Antibody substitutions against an XRE family transcriptional regulator

The target is an XRE family transcriptional regulator from Chlamydiota, possibly a single domain of it. The site covers helical segments and neighbouring loops, mixing acidic, basic and hydrophobic side chains. All structures and outcomes here are computed predictions, not laboratory measurements.

Target sequence: MAKKDERRKNPILIEFAKKVRSRRYELGLTQEKLAEIAEFHVNFIGGIERATRNPSLISIVKLASALKINLRDLIPFK

Starting antibody Fv: VH: DVQLQESGPGLVKPSQSLSLTCTVTGYSITSNKFWNWIRQFPGNKLEWMGYIYGNGRIYYNPSLKSRISITRDTSKNQFFLQLNSVTTEDTATYYCAILGIRLGYWGQGTLVTVSA VL: DIVLTQSPTIMSVSPGEKVTLTCSASSSVLDILLYWYQQKPGSSPKVWIYSASKLASGVPARFSGSGSGTSYSLTISSMEAEDAASYFCLQSSRLPYTFGGGTKLELK

Co-folded model of the target and the binder:
Amino acid sequence: MAKKDERRKNPILIEFAKKVRSRRYELGLTQEKLAEIAEFHVNFIGGIERATRNPSLISIVKLASALKINLRDLIPFK
Amino acid sequence: DVQLQESGPGLVKPSQSLSLTCTVTGYSITSNKFWNWIRQFPGNKLEWMGYIYGNGRIYYNPSLKSRISITRDTSKNQFFLQLNSVTTEDTATYYCAILGIRLGYWGQGTLVTVSA
Amino acid sequence: DIVLTQSPTIMSVSPGEKVTLTCSASSSVLDILLYWYQQKPGSSPKVWIYSASKLASGVPARFSGSGSGTSYSLTISSMEAEDAASYFCLQSSRLPYTFGGGTKLELK
């Protein structure tokens, strides 16, 4: 039985996850390599890309830096 | 201090399998690091062969993917290379290494000659 | 696969001369994942420069690295005898990881 609580993920986190994953693919990075650059545990990157983690502002800034992308392009504007 | 040491047969016959062991001291191979096999051909060209990551995830060089296997034994803190169906073109010095952003530890290398 | 092209293949340099080695990538790589290795005969490669520009521990200050995107260089401000070695670049931005063909630096 699918966990319905997981299916009610915040739309902001879903869009953030898509932007992170898309940029990581553009750079050709694995999740493991992104985690190394950004100095996170790989499980944190996995959680971000599954939209199960609500990252802090500091974490978002570190991700934007590691992904060589402007912070504003990583944050979903809706 | 971290040390990596390659071991295995130095001579392998064509069509057989090349098998090497990397013994690691000073660091757990289950750490979140990239545990690599690299070879250097006569003429000094270097080729990355593949890695096993600390969580067990494996990536191979596509040029070798049908012939290569990387495995590990975490209880002995060792990881292994197997290369099948070797030819004389597989003659090289084989290294195990950590290829992290700041961490670049290499073993001393072991020469494997493929000859009848 | 990203091809790293190093030139020249062999370079002979007099003591005190400035040395510049180049590494060109067939497509853009992240500078944080661009490395230079030094290798002397009979020894394994040693990390010399990491993240394109940062010196590994124990590397003399006469060495420097620079570059971004597809163009990277290693510079020795004043050649010394112990700098004679082969130098390889490595990228770990995209799988498979690839090395340059190397430059053998010799003392004239």

HC and LC denote the antibody's heavy and light chains, each numbered sequentially. Each variant is built on, and compared with, the reference: the best design so far.

1. Problem: LC Asp31 forms a salt bridge with target Lys68, and LC Tyr97 grazes target Lys33. What do LC Asp31Glu and Tyr97Arg do together? Solution: The modelled interaction gets much weaker. LC Glu31 keeps the bridge, but LC Arg97 puts a positive charge beside target Lys33. Repulsion is the likely cause, though neither substitution is isolated.

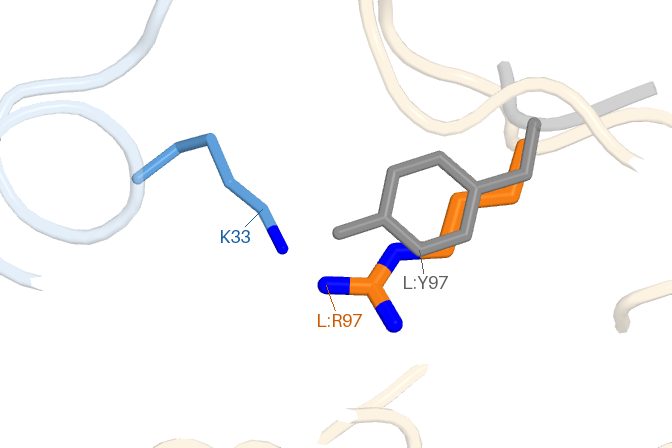
LC Tyr97Arg beside target Lys33, with the old side chain gray, the new one orange and target residues blue. Dashes in these pictures mark polar contacts in a single prediction; the discussion ignores those that don't recur across predictions.

2. Problem: LC Ser93 lightly touches target Leu27, Gly28 and Leu29. What if LC Ser93Thr accompanies Asp31Glu, at the bridge to target Lys68? Solution: This variant is superior by the score and becomes the reference. LC Thr93 makes the same faint contacts, and LC Glu31 has no steady partner, so the contacts do not explain the gain.

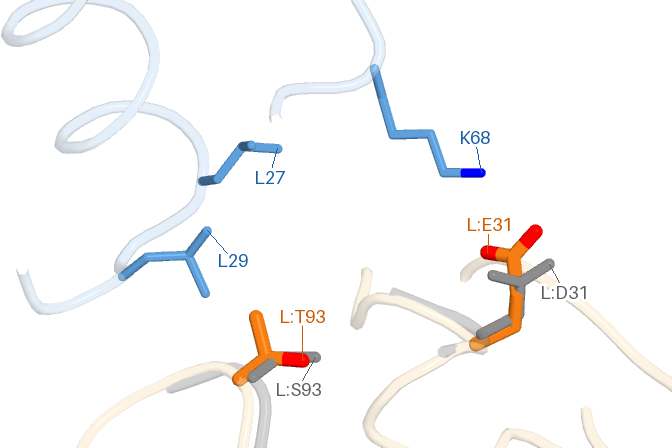
LC Ser93Thr and Asp31Glu with target Leu27, Leu29 and Lys68.

3. Problem: HC Phe34 rests against target Glu32, Lys33 and Glu36. How does HC Phe34Lys fare? Solution: The modelled interaction becomes far weaker, and the complex cannot be placed with confidence. Despite the nearby glutamates, this position probably needs a broad ring against the side chains' carbon stems more than it needs charge.

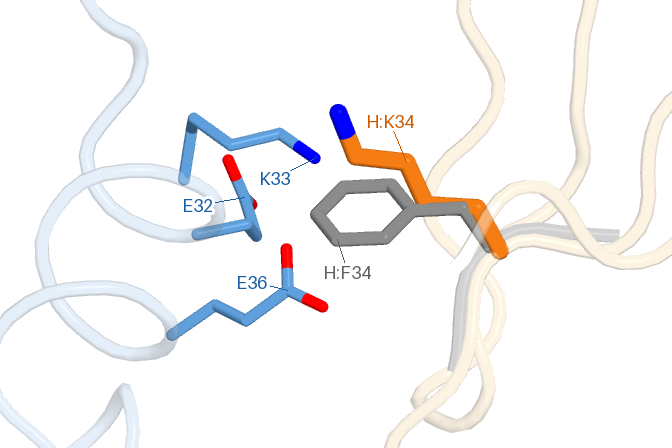
HC Phe34Lys, overlaid on the reference pose, with target Glu32, Lys33 and Glu36.

4. Problem: HC Tyr53 lies against target Glu32, and HC Tyr59 against target Thr30. What follows from HC Tyr53Phe with Tyr59Arg? Solution: The modelled interaction gets stronger, and both substitutions enter the reference. HC Phe53 adds contact with target Val42, while HC Arg59 keeps Thr30 and forms a salt bridge with Glu32. HC Tyr51 now packs against and hydrogen-bonds to target Glu32, and HC Arg57 bonds to Gln31. Both hydrophobic contact and charge pairing may contribute.

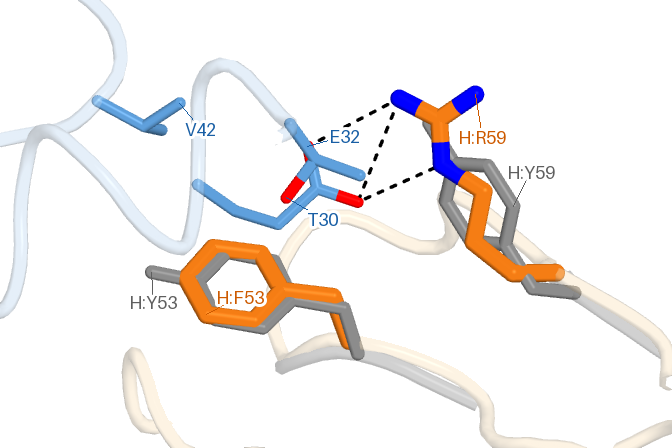
HC Tyr53Phe and Tyr59Arg with target Thr30, Glu32 and Val42.

5. Problem: HC Ile101 contacts target Glu36 and Ile37, with a backbone hydrogen bond to Glu36. LC Ile32 also touches target Ile37. How do HC Ile101Lys and LC Ile32Leu compare? Solution: The pair is inferior by the score. LC Leu32 preserves its contact, but HC Lys101 only brushes target Glu36. The lost packing and backbone bond are the likelier cause.

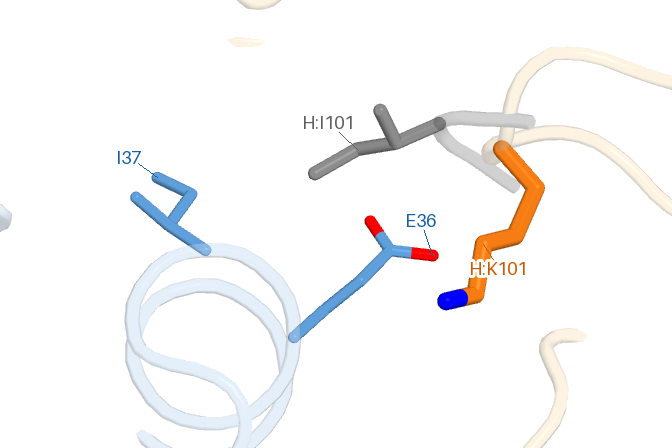
HC Ile101Lys with target Glu36 and Ile37.

6. Problem: HC Arg57 hydrogen-bonds to target Gln31 and pairs with Glu32. LC Arg94 bonds to the backbone of target Glu26 and lies against Gly28. What happens with HC Arg57Gln and LC Arg94Glu? Solution: A much weaker modelled interaction results. The new residues touch target Glu32 and Gly28 respectively, but all three polar links disappear, and HC Arg59 leaves Thr30. Glutamate cannot donate a hydrogen bond to a backbone carbonyl, and losing two positive charges probably suits these acidic surroundings poorly.

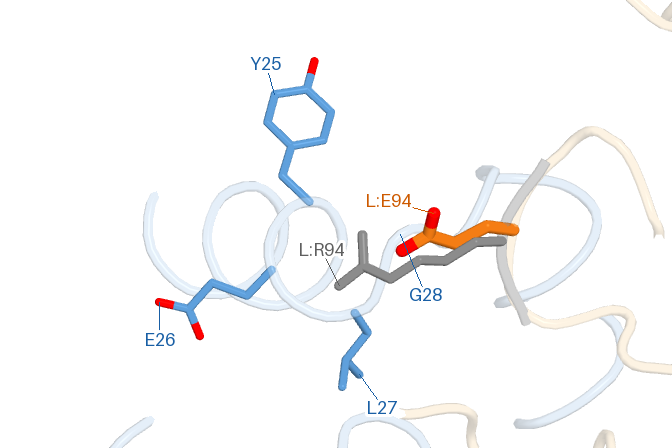
LC Arg94Glu with target Tyr25, Glu26, Leu27 and Gly28.

7. Problem: HC Phe53 contacts target Glu32 and Val42, and HC Asn55 skims Val42. What is the effect of HC Phe53Leu plus Asn55Thr? Solution: By the score, the variant is inferior. HC Leu53 no longer packs against target Val42, and HC Thr55 only grazes His41 and Val42. LC Tyr97 gains a bond to target Lys33, but HC Arg57 loses Gln31 and HC Arg59 loses Thr30. Leucine may be too small to replace the ring.

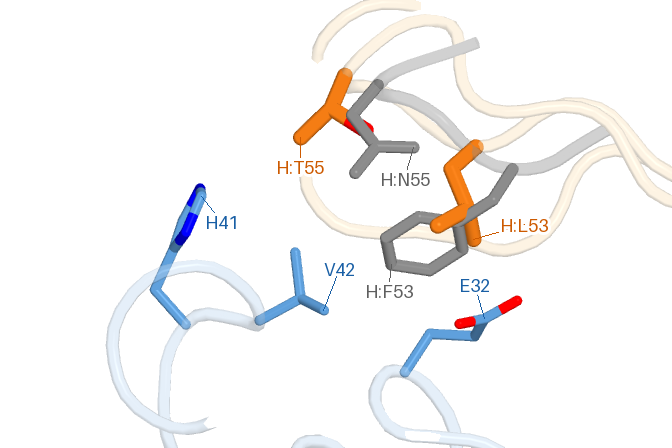
HC Phe53Leu and Asn55Thr with target Glu32, His41 and Val42.

8. Problem: LC Leu33 sits against target Lys33 and Ile37, and LC Arg94 bonds to the target Glu26 backbone. What do LC Leu33Tyr and Arg94Met bring? Solution: The modelled interaction weakens sharply. LC Tyr33 adds hydrogen bonds to target Glu36 and the Lys33 backbone, and LC Ser92 and Tyr97 also bond to that lysine. However, LC Met94 loses the backbone bond, HC Ile101 loses target Ile37, and HC Tyr51 and Arg57 each lose a contact. The new bonds apparently cannot offset these losses, which either substitution could cause.

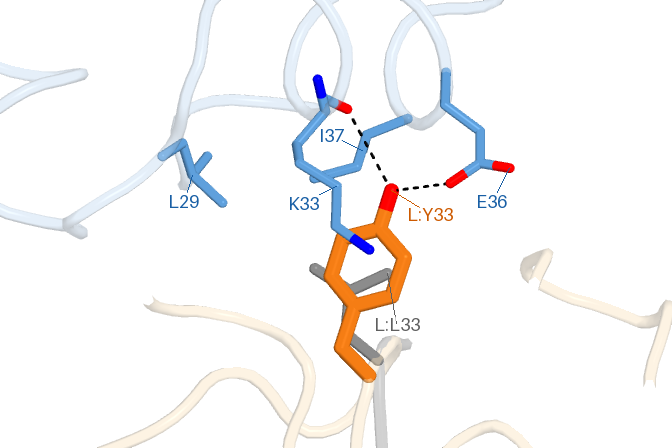
LC Leu33Tyr with target Leu29, Lys33, Glu36 and Ile37.

9. Problem: HC Phe34 spans target Glu32, Lys33 and Glu36. What does HC Phe34Leu do? Solution: The modelled interaction gets weaker. HC Leu34 barely reaches target Glu32 and Lys33 and misses Glu36, although LC Leu30 gains contact with Lys68. Hydrophobicity alone seems insufficient without the ring's breadth.

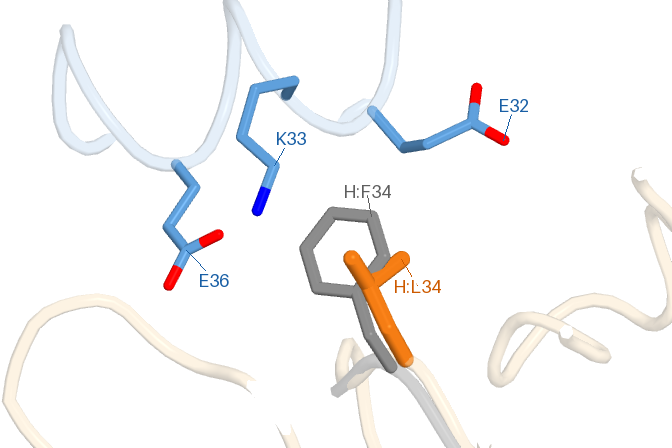
HC Phe34Leu with target Glu32, Lys33 and Glu36.

10. Problem: HC Ile101 packs against target Glu36 and Ile37 and bonds to Glu36 through its backbone. How does HC Ile101Gly perform? Solution: It is far inferior by the score. Only a faint contact with target Glu36 remains. The backbone bond goes too, suggesting that isoleucine both supplies packing and holds the loop in position.

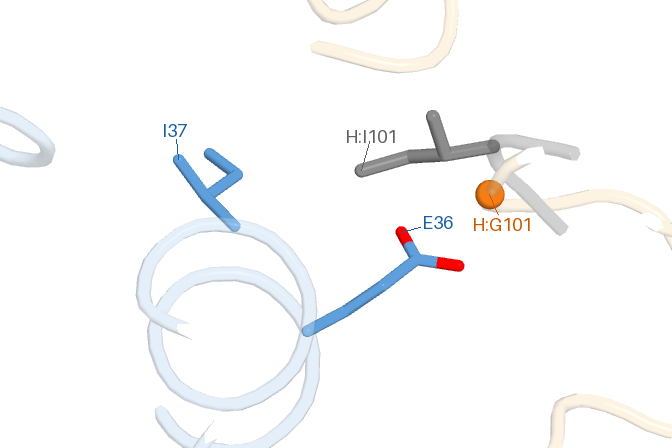
HC Ile101Gly with target Glu36 and Ile37.

11. Problem: HC Gly100 hardly touches target Glu36. What comes of HC Gly100Asn? Solution: The modelled interaction grows stronger, making this the new reference. HC Asn100 lies against target Glu36 and hydrogen-bonds to it, and LC Leu30 gains contact with Lys68. The amide probably fills unused space while offering the carboxylate a donor.

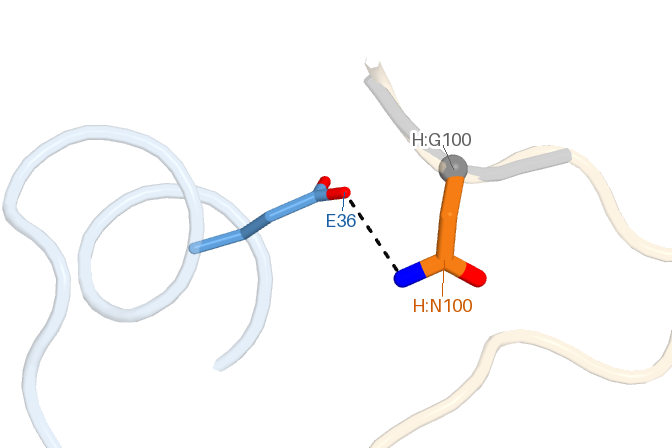
HC Gly100Asn with target Glu36.

12. Problem: HC Tyr51 touches and hydrogen-bonds to target Glu32, while LC Ile32 contacts target Ile37. What results from HC Tyr51Arg and LC Ile32Arg? Solution: The variant is inferior by the score. HC Arg51 bonds to target Thr30 and pairs with Glu32, but sits near the positive Lys33. LC Arg32 only skims target Ile37 and Glu39, while HC Arg57 loses Gln31 and HC Arg59 loses Thr30. Repulsion and poorer packing plausibly outweigh the new bridge.

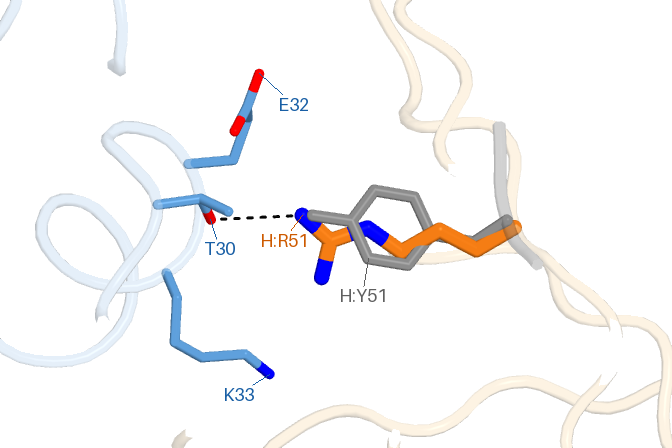
HC Tyr51Arg with target Thr30, Glu32 and Lys33.

13. Problem: HC Arg57 engages target Gln31 and Glu32, and LC Ser92 grazes target Lys33. How do HC Arg57Asn and LC Ser92Gln fare? Solution: The modelled interaction weakens. HC Asn57 hydrogen-bonds to target Glu32 and LC Gln92 to Lys33, but the salt bridge and Gln31 bond vanish. HC Tyr51 also loses target Glu32, and LC Leu30 loses Lys68. As in variant 6, an amide seems to lack arginine's reach and charge, though neither variant tests this alone.

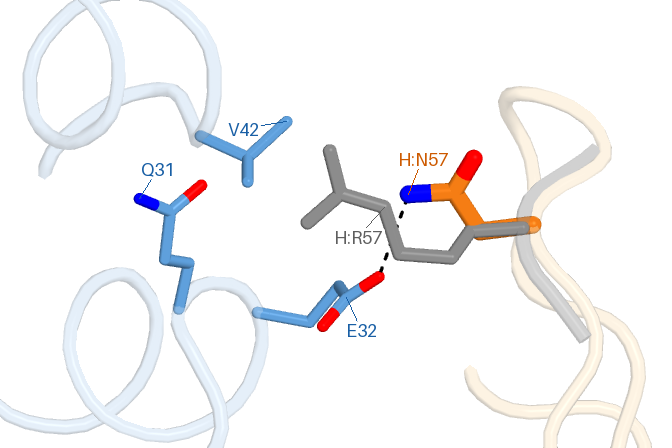
HC Arg57Asn with target Gln31, Glu32 and Val42.

14. Problem: HC Phe34 covers target Glu32, Lys33 and Glu36, while HC Arg59 touches Thr30 and pairs with Glu32. What do HC Phe34Tyr and Arg59Lys do? Solution: They leave the modelled interaction much weaker. HC Tyr34 hydrogen-bonds to target Glu36 and the Glu32 and Lys33 backbone, but HC Lys59 loses the salt bridge and only brushes Thr30. HC Tyr51 loses target Glu32, and HC Phe53 loses Val42. Either the added hydroxyl or the shorter cation may unsettle this cluster.

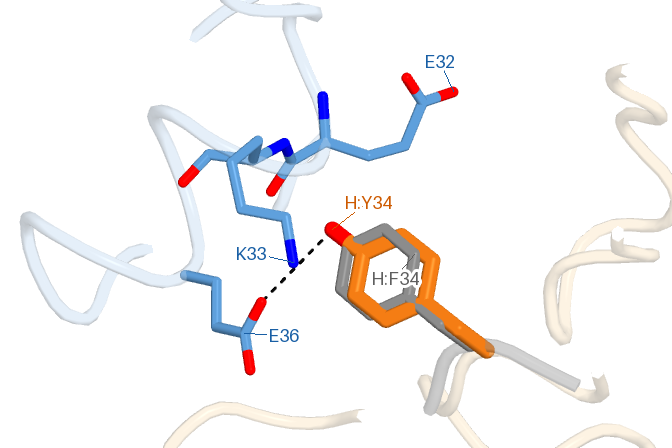
HC Phe34Tyr with target Glu32, Lys33 and Glu36.

15. Problem: HC Leu99 grazes target Lys33, and HC Ile101 packs against Glu36 and Ile37. What is the outcome of HC Leu99Glu with Ile101Arg? Solution: The score rates this pair inferior. HC Arg101 keeps the backbone bond to target Glu36 and forms a salt bridge with Glu39, but gives up the packing, as lysine and glycine do. That loss may be responsible, or HC Glu99 may sit poorly near the acidic target Glu36, which it barely touches.

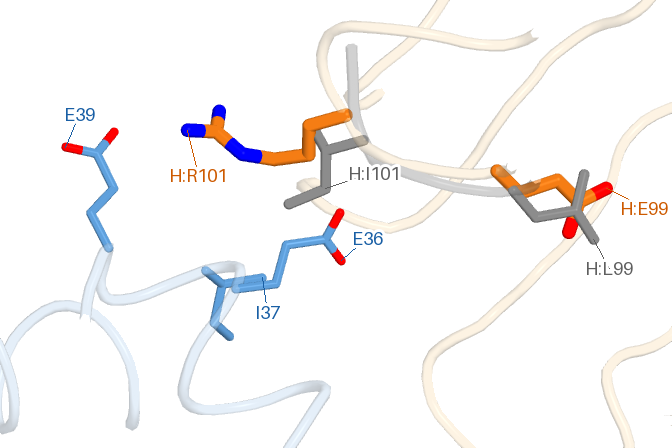
HC Ile101Arg and Leu99Glu with target Glu36, Ile37 and Glu39.

The best design is variant 11, carrying LC Asp31Glu and Ser93Thr with HC Tyr53Phe, Tyr59Arg and Gly100Asn. It is far superior to the start by the score, and its interface is predicted with confidence.

Final sequence: VH: DVQLQESGPGLVKPSQSLSLTCTVTGYSITSNKFWNWIRQFPGNKLEWMGYIFGNGRIRYNPSLKSRISITRDTSKNQFFLQLNSVTTEDTATYYCAILNIRLGYWGQGTLVTVSA VL: DIVLTQSPTIMSVSPGEKVTLTCSASSSVLEILLYWYQQKPGSSPKVWIYSASKLASGVPARFSGSGSGTSYSLTISSMEAEDAASYFCLQSTRLPYTFGGGTKLELK

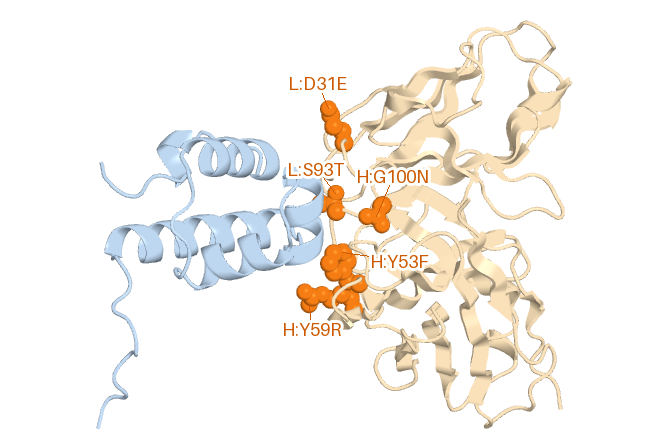
The final complex, with the target pale blue, the binder pale orange and side chains differing from the start as orange spheres.

For this target, the predictions favor surrounding target Glu32 with arginines at HC 57 and 59, tyrosine at HC 51 and phenylalanine at HC 53, which also reaches Val42. They favor phenylalanine at HC 34 across target Glu32, Lys33 and Glu36, and a small hydrogen-bond donor, asparagine, at HC 100. Target Ile37 suits aliphatic partners: HC Ile101, LC Ile32 and LC Leu33. At the edges, LC Arg94 bonds to the target Glu26 backbone, and HC Arg102, untested here, pairs with Glu39. The evidence is clearest at HC 34, 100 and 101, where substitutions occur singly.

The predictions disfavor positive charge beside target Lys33, smaller or charged replacements for the main packing residues, and extra hydrogen bonds that come at the expense of established contacts.